# Side-chain changes in a minibinder against a phage terminase domain

A site that combines nonpolar side chains, a β-strand edge and charged groups poses a mixed chemical problem: a partner must displace water from the oily surface without leaving the neighbouring polar groups unsatisfied. Here such a site belonged to a Bacillota protein containing a phage terminase large subunit C-terminal domain, and the partner was a 75-residue minibinder. All structures and binding effects below were computed, not measured.

Target sequence: MVYSLCKYAERQGRKDVHDPTAFVALAVDQNEKKIYIFDELYQKGLSNQKIYERLAEKGYEKSTIIADSAEPKSIDELKRLGLRRIRGCSKGRDSVMHGIQFIQNYKIIIHPKCIHFIEEINNYVYAKDREGNTLNKPIDEFNHLMDAMRYAMEVFMEKRKARAVPSLY

Starting binder sequence: MRYIEIDKDGNVVREVDNSDVVPLEPGEALDLETGERKPIEDLPENIKNAVNASKLFPVLRQDPDSPGEYVIRLD

Folding the sequences together gives this model.
Amino acid sequence: MVYSLCKYAERQGRKDVHDPTAFVALAVDQNEKKIYIFDELYQKGLSNQKIYERLAEKGYEKSTIIADSAEPKSIDELKRLGLRRIRGCSKGRDSVMHGIQFIQNYKIIIHPKCIHFIEEINNYVYAKDREGNTLNKPIDEFNHLMDAMRYAMEVFMEKRKARAVPSLY
Amino acid sequence: MRYIEIDKDGNVVREVDNSDVVPLEPGEALDLETGERKPIEDLPENIKNAVNASKLFPVLRQDPDSPGEYVIRLD
Repeated sequence: MVYSLCKYAERQGRKDVHDPTAFVALAVDQNEKKIYIFDELYQKGLSNQKIYERLAEKGYEKSTIIADSAEPKSIDELKRLGLRRIRGCSKGRDSVMHGIQFIQNYKIIIHPKCIHFIEEINNYVYAKDREGNTLNKPIDEFNHLMDAMRYAMEVFMEKRKARAVPSLY
Repeated sequence: MRYIEIDKDGNVVREVDNSDVVPLEPGEALDLETGERKPIEDLPENIKNAVNASKLFPVLRQDPDSPGEYVIRLD
């Protein structure tokens, strides 16, 4: 099982949008090409201490967690707090569409309790230009849990990160 | 060909086997209550949103009791 965390941190000297903490727990059946979304944490205003407490309460303290590598200080702090197996993902613009295209080979099956994940995936579409033409990139909305899923799935895209995935059912 | 069955709330409940599918054009839907074909543009907004999102990620909800309302040809 692989878990992923996406958190938007404030930029230096700016107080823009405070994105929610977006955590997704997923299991992958590579033989049947299925992604099972079985748990989430989606909440604004969580400190790293609160993120740790919530994930530890859910039983994920010792789990492999792939996080947004743009936040190395947050990753280090969460590891010090007790998320021993948290690490950063790969990032890049080509990496976004490459990750999406990889996931498009899978059928996504979502536990009904993951209401925020369901909301995002039901609204996550290709972007359009001003003339209505579809672009080869996603919109920049409804993407927090979608990014978290993409980070987790990187484990299966590279041989070193894509360990054997036993049947998780 | 990619066909999906969507319930009244916009959830994809099944991928449809082509063995029993009424011939549809891309972007057409079959209203399972009335038996009428209509373009996706004439569907409720929540259904149209779900159809557009399904073009990015193919999703199947685990709700075996939800009846389908529309069968839609995506491509």

In the starting model, binder A53 and L56 met the target from a helix, and F57, in the following loop, lay among mostly nonpolar target residues. Binder residues 58 to 60 ran as a strand beside target I108, while binder E15 formed a salt bridge with target K107. Each variant was made from the running best, initially this design, and compared with it.

## F57M

The F57M variant was predicted to bind more weakly. The binder's phenylalanine had contacted a pocket formed by target I100, I103, Q104, I108, I121, Y124, M146 and M149, whereas the methionine variant could not be placed reliably. Methionine is also nonpolar, but its flexible chain probably filled this space less well than a broad ring.

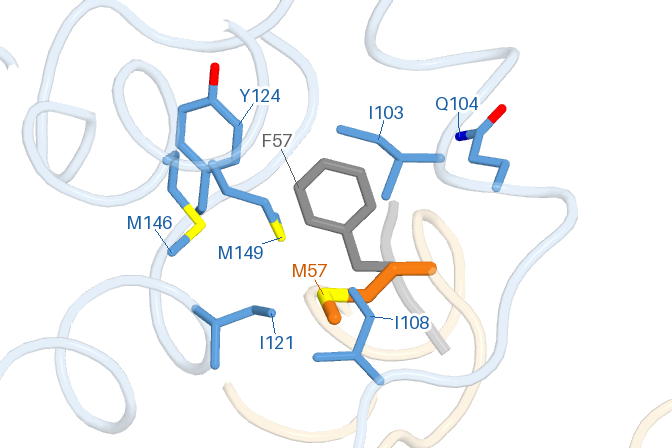
F57M is overlaid on the earlier pose, with the old side chain gray, the new one orange and target residues, including I103, Y124 and M149, blue. In every panel, a dashed line is a polar contact in that particular model; the description keeps to bonds found in a majority of the models.

## L56P

Proline in place of binder L56 was disfavored by the calculation. The helical leucine had rested against target I100, Y124 and Y126, with a backbone hydrogen bond to Q104, and no dependable arrangement emerged after the mutation. Proline offers less nonpolar reach and lacks an amide hydrogen, so lost packing or a distorted helix could have been responsible.

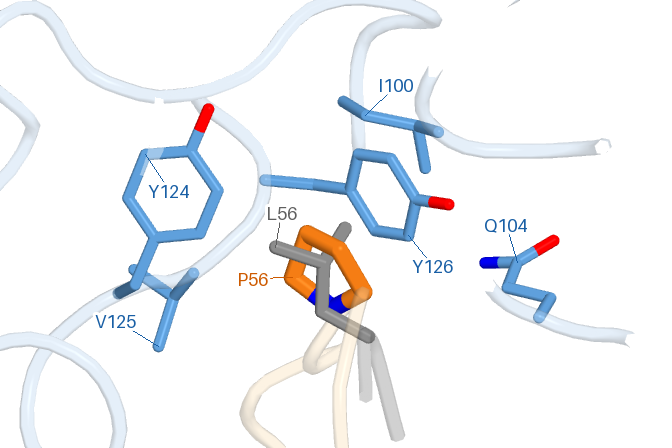
L56P is shown with target I100, Q104, Y124 and Y126.

## N49D

The helix mutation N49D was predicted to destabilize the complex. Binder N49 had only grazed target N122 and N123, yet the variant's position on the target became uncertain. Aspartate adds a negative charge with little change in shape, but such faint contacts did not explain the result.

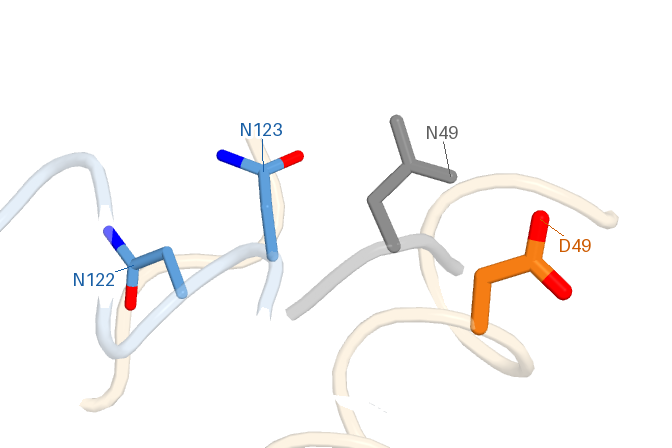
N49D is shown beside target N122 and N123.

## L56M

With L56M, predicted binding was essentially unchanged, and leucine was retained. The binder's methionine preserved the contacts with target I100, Y124 and Y126 and the backbone hydrogen bond to Q104. It also reached target V125, while binder Q62 met target I110. A long nonpolar side chain apparently sufficed, and the extra contacts brought no clear advantage.

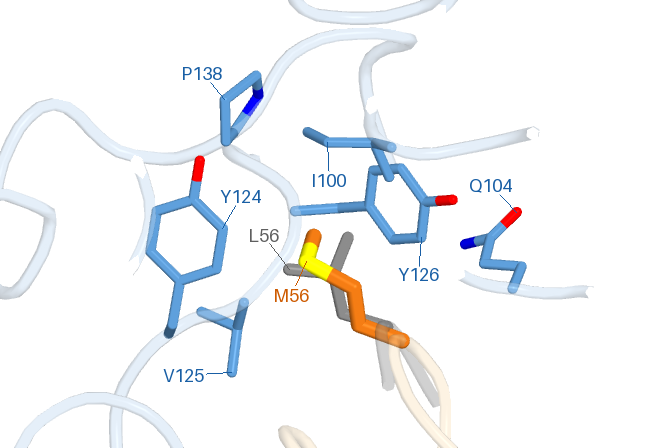
L56M is shown among target I100, Q104, Y124, V125 and Y126.

## L56A

The calculation disfavored L56A. Shortening the binder side chain that had covered target I100, Y124 and Y126 left no well-defined complex. Because alanine suits helices, this suggested that position 56 needed nonpolar bulk, consistent with the tolerance of methionine and the cost of proline.

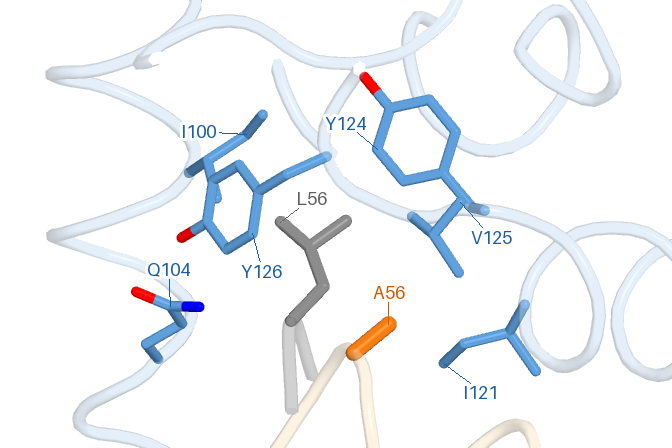
L56A is shown with target I100, I121, Y124 and Y126.

## A53Q

Weaker binding was predicted for A53Q. The binder's helical alanine had sat against target N122 and N123, and the glutamine variant found no trustworthy placement. Although glutamine can hydrogen-bond to asparagine, there may have been room here for little more than a methyl group.

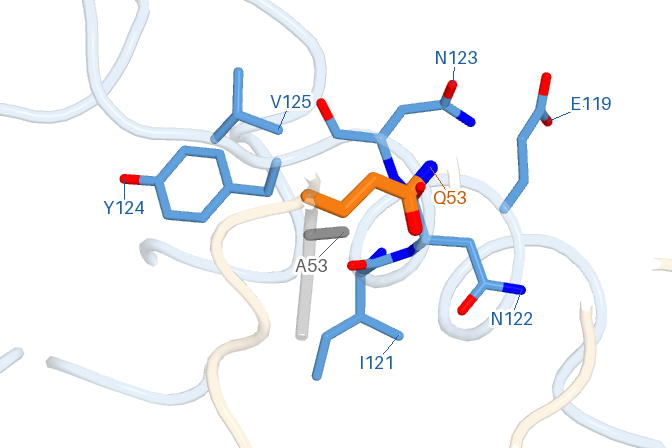
A53Q is overlaid on the earlier pose near target N122, N123 and Y124.

## F57Y

The F57Y variant was predicted to bind more tightly and became the running best. Tyrosine kept an aromatic ring in the binder loop and touched the same pocket residues, including target I103, Y124 and M149. Binder Q62 gained contact with target I110, but that had also happened with L56M without benefit. The contacts therefore left the hydroxyl group's advantage unexplained.

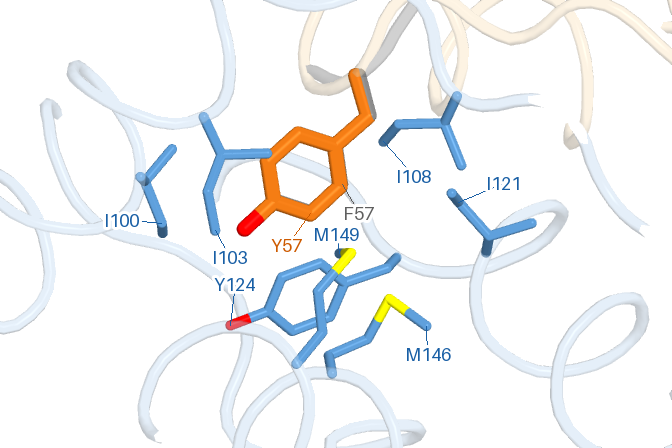
F57Y is shown among target I103, I108, I121, Y124, M146 and M149.

## P58R

In the binder strand, P58R was predicted to stabilize the complex, and it was carried forward with Y57. Arginine retained proline's contact with target K107 and its main-chain hydrogen bond to I108, and added a hydrogen bond to the backbone of target N105. That bond, perhaps with a more adaptable strand, seemed to outweigh placing a positive charge near K107. The gain also came despite binder N11 losing a hydrogen bond to target N122 and binder Q62 losing contact with target I110.

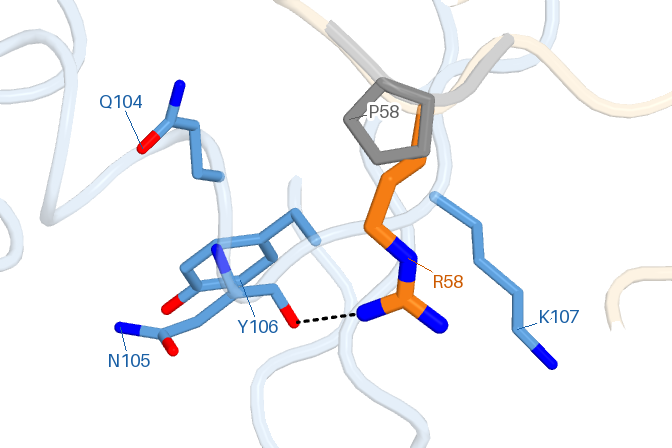
P58R is shown beside target Q104, N105, Y106 and K107.

## N52R

The helix mutation N52R was predicted to weaken binding. Binder N52 had made only glancing contact with target N122 and V125, whereas arginine lay against V125. Confining a long, charged side chain beside a nonpolar residue, without a salt bridge in return, may have cost more than the contact provided.

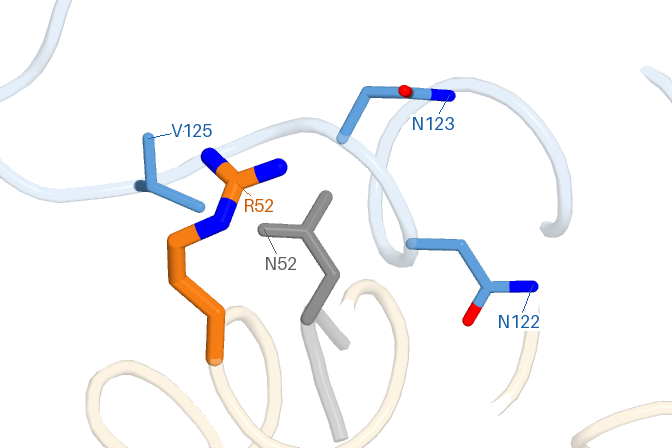
N52R is shown near target N122, N123 and V125.

## Y57L

Y57L was strongly disfavored by the calculation. The binder's tyrosine had occupied the pocket around target I103, I121 and Y124, but with leucine no reliable binding geometry was found. Together with the methionine result, this implied that hydrophobicity alone was insufficient and that the size and flatness of a ring mattered.

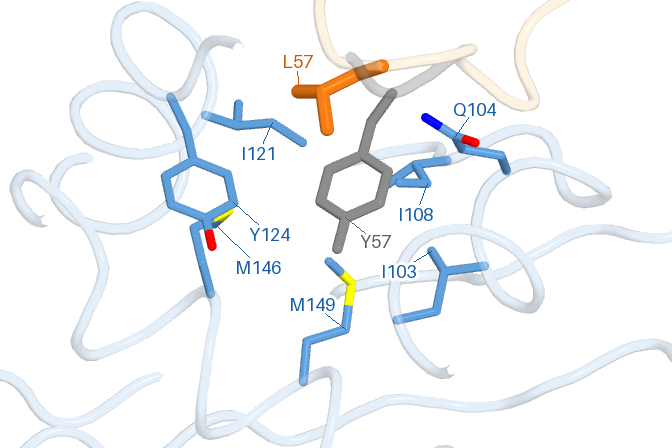
Y57L is overlaid on the earlier pose among target I103, I108, I121 and Y124.

## D63P

The D63P mutation made no appreciable difference to predicted binding and was not kept. Neither aspartate nor proline at this binder loop position touched the target persistently, which probably explained why removing a charge and restricting the backbone were tolerated.

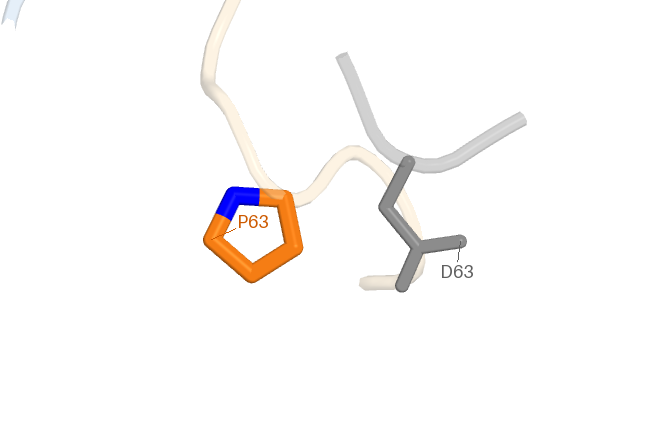
D63P is shown with no target residue close enough to be drawn.

## V13I, N18S, Y57F and V59A

A variant combining V13I, N18S, Y57F and V59A was predicted to bind much more tightly and became the running best. Binder positions 13, in a strand, and 18, in a loop, had no lasting target contact before or after. The restored F57 met the same pocket residues as tyrosine, and A59 kept valine's contact with target I121.

Elsewhere, binder L60 gained a main-chain hydrogen bond with target I110, binder N11 regained its bond to target N122, and binder A53 made contact with target N123. A smaller residue at 59 might have let the strands pair more closely, but no mutation could be credited individually. In particular, the result did not show that phenylalanine was preferable to tyrosine.

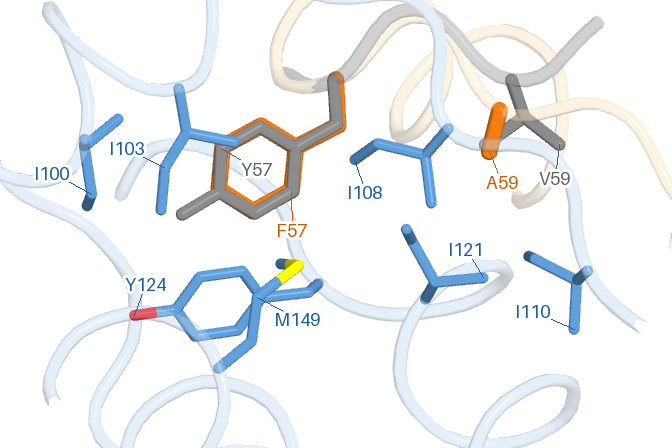
Y57F and V59A are shown with target I103, I108, I110, I121 and Y124.

## L60I

The calculation favored L60I, which joined the running best. The binder's main-chain hydrogen bonds to target I108 and I110 persisted, while its packing at this position shifted from target I109 to K107. The β-branched isoleucine suits extended backbones, and may have steadied the strand while fitting against the hydrocarbon part of the lysine.

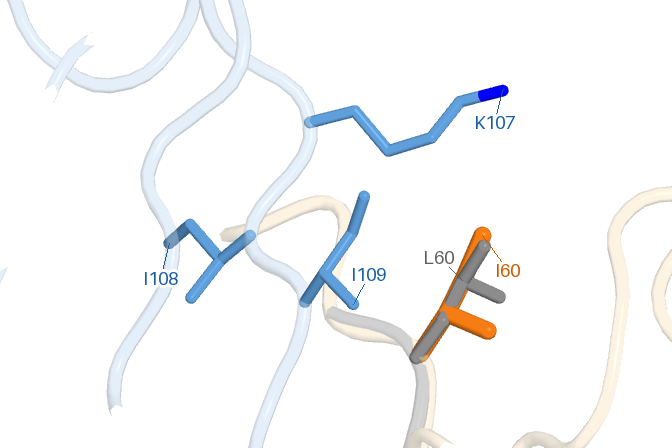
L60I is shown beside target K107, I108 and I109.

## I60D

I60D was predicted to destabilize the complex severely. Aspartate kept the backbone bonds and the contact with target K107, and even formed a salt bridge with it. However, binder E15 lost its own bridge to that lysine, so one ion pair merely replaced another. The charge of binder R58 was also no longer close to K107, but any relief was probably outweighed by the cost of dehydrating a carboxylate and by aspartate's poor strand propensity.

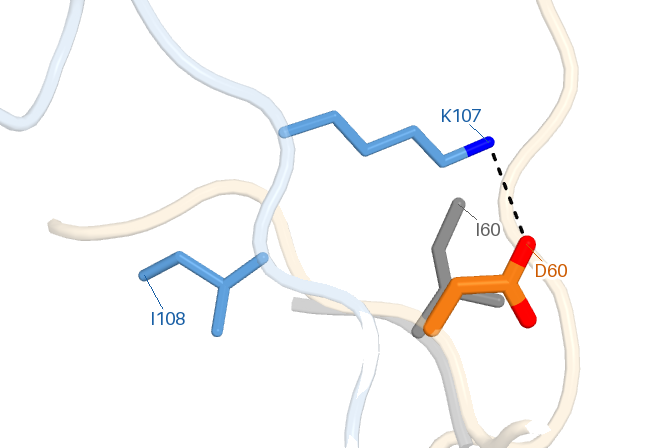
I60D is shown with target K107 and I108.

## F57P

Much weaker binding was predicted for F57P. Without the binder ring that had lain among target I100, I103, I121 and Y124, the complex could not be modelled with confidence. Proline presumably left much of the pocket empty and may also have constrained the loop leading into the paired strand.

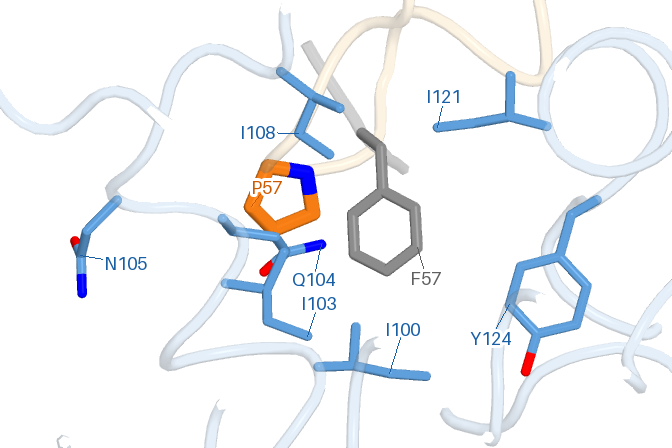
F57P is overlaid on the earlier pose near target I100, I103, Q104 and Y124.

## E15Q

The strand mutation E15Q was disfavored by the calculation. The salt bridge from binder E15 to target K107 gave way to a marginal contact, and binder R58 and I60 no longer rested against that lysine. Since glutamine resembles glutamate in size, the charge was the likely requirement, perhaps because it held K107 within reach of the binder strand.

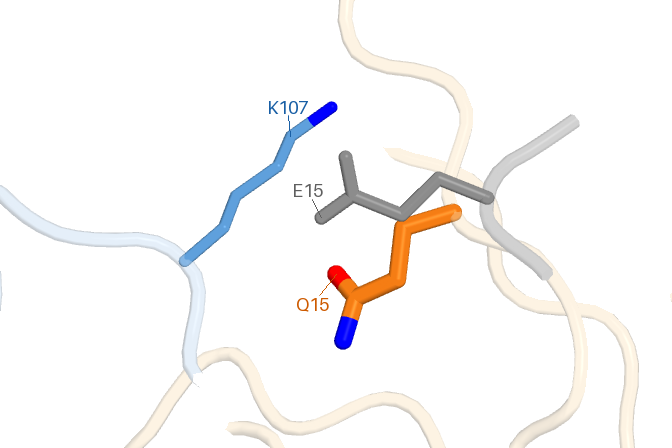
E15Q is shown beside target K107.

## The resulting design and the target's preferences

The best design overall was the L60I variant, which differed from the start by V13I, N18S, P58R, V59A and L60I. It was predicted to bind much more tightly than the starting design, and its interface was modelled with confidence.

Final binder sequence: MRYIEIDKDGNVIREVDSSDVVPLEPGEALDLETGERKPIEDLPENIKNAVNASKLFRAIRQDPDSPGEYVIRLD

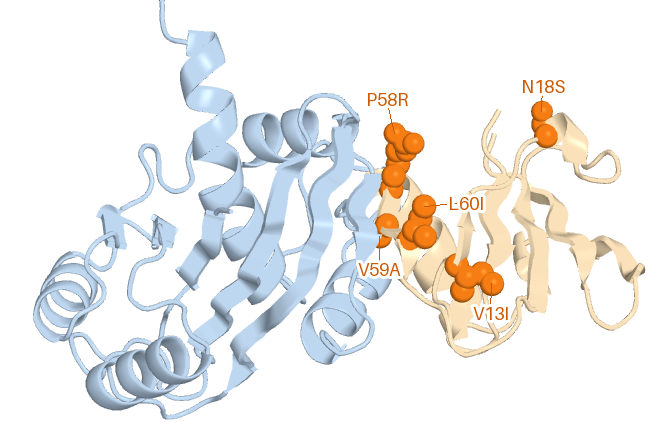
The whole final complex is shown with the target pale blue, the binder pale orange and the side chains that differ from the start as orange spheres.

The predictions favored an aromatic anchor, phenylalanine or tyrosine, at binder position 57, with leucine or methionine at 56 covering target I100, Y124 and Y126. They also favored a binder strand whose backbone paired with target I108 and I110. Along it, arginine was preferred to proline at 58 and isoleucine to leucine at 60, while alanine at 59 was supported only as part of a combination. Around this core, a negative charge at binder position 15 suited target K107, and a small residue at binder position 53 suited the surface near target N122.

The changes to avoid, according to the calculation, were replacing the ring at 57, placing alanine or proline at 56, putting glutamine at 15 or 53, and introducing aspartate at 49 or 60 or arginine at 52. A new contact, even a salt bridge, did not by itself ensure tighter predicted binding.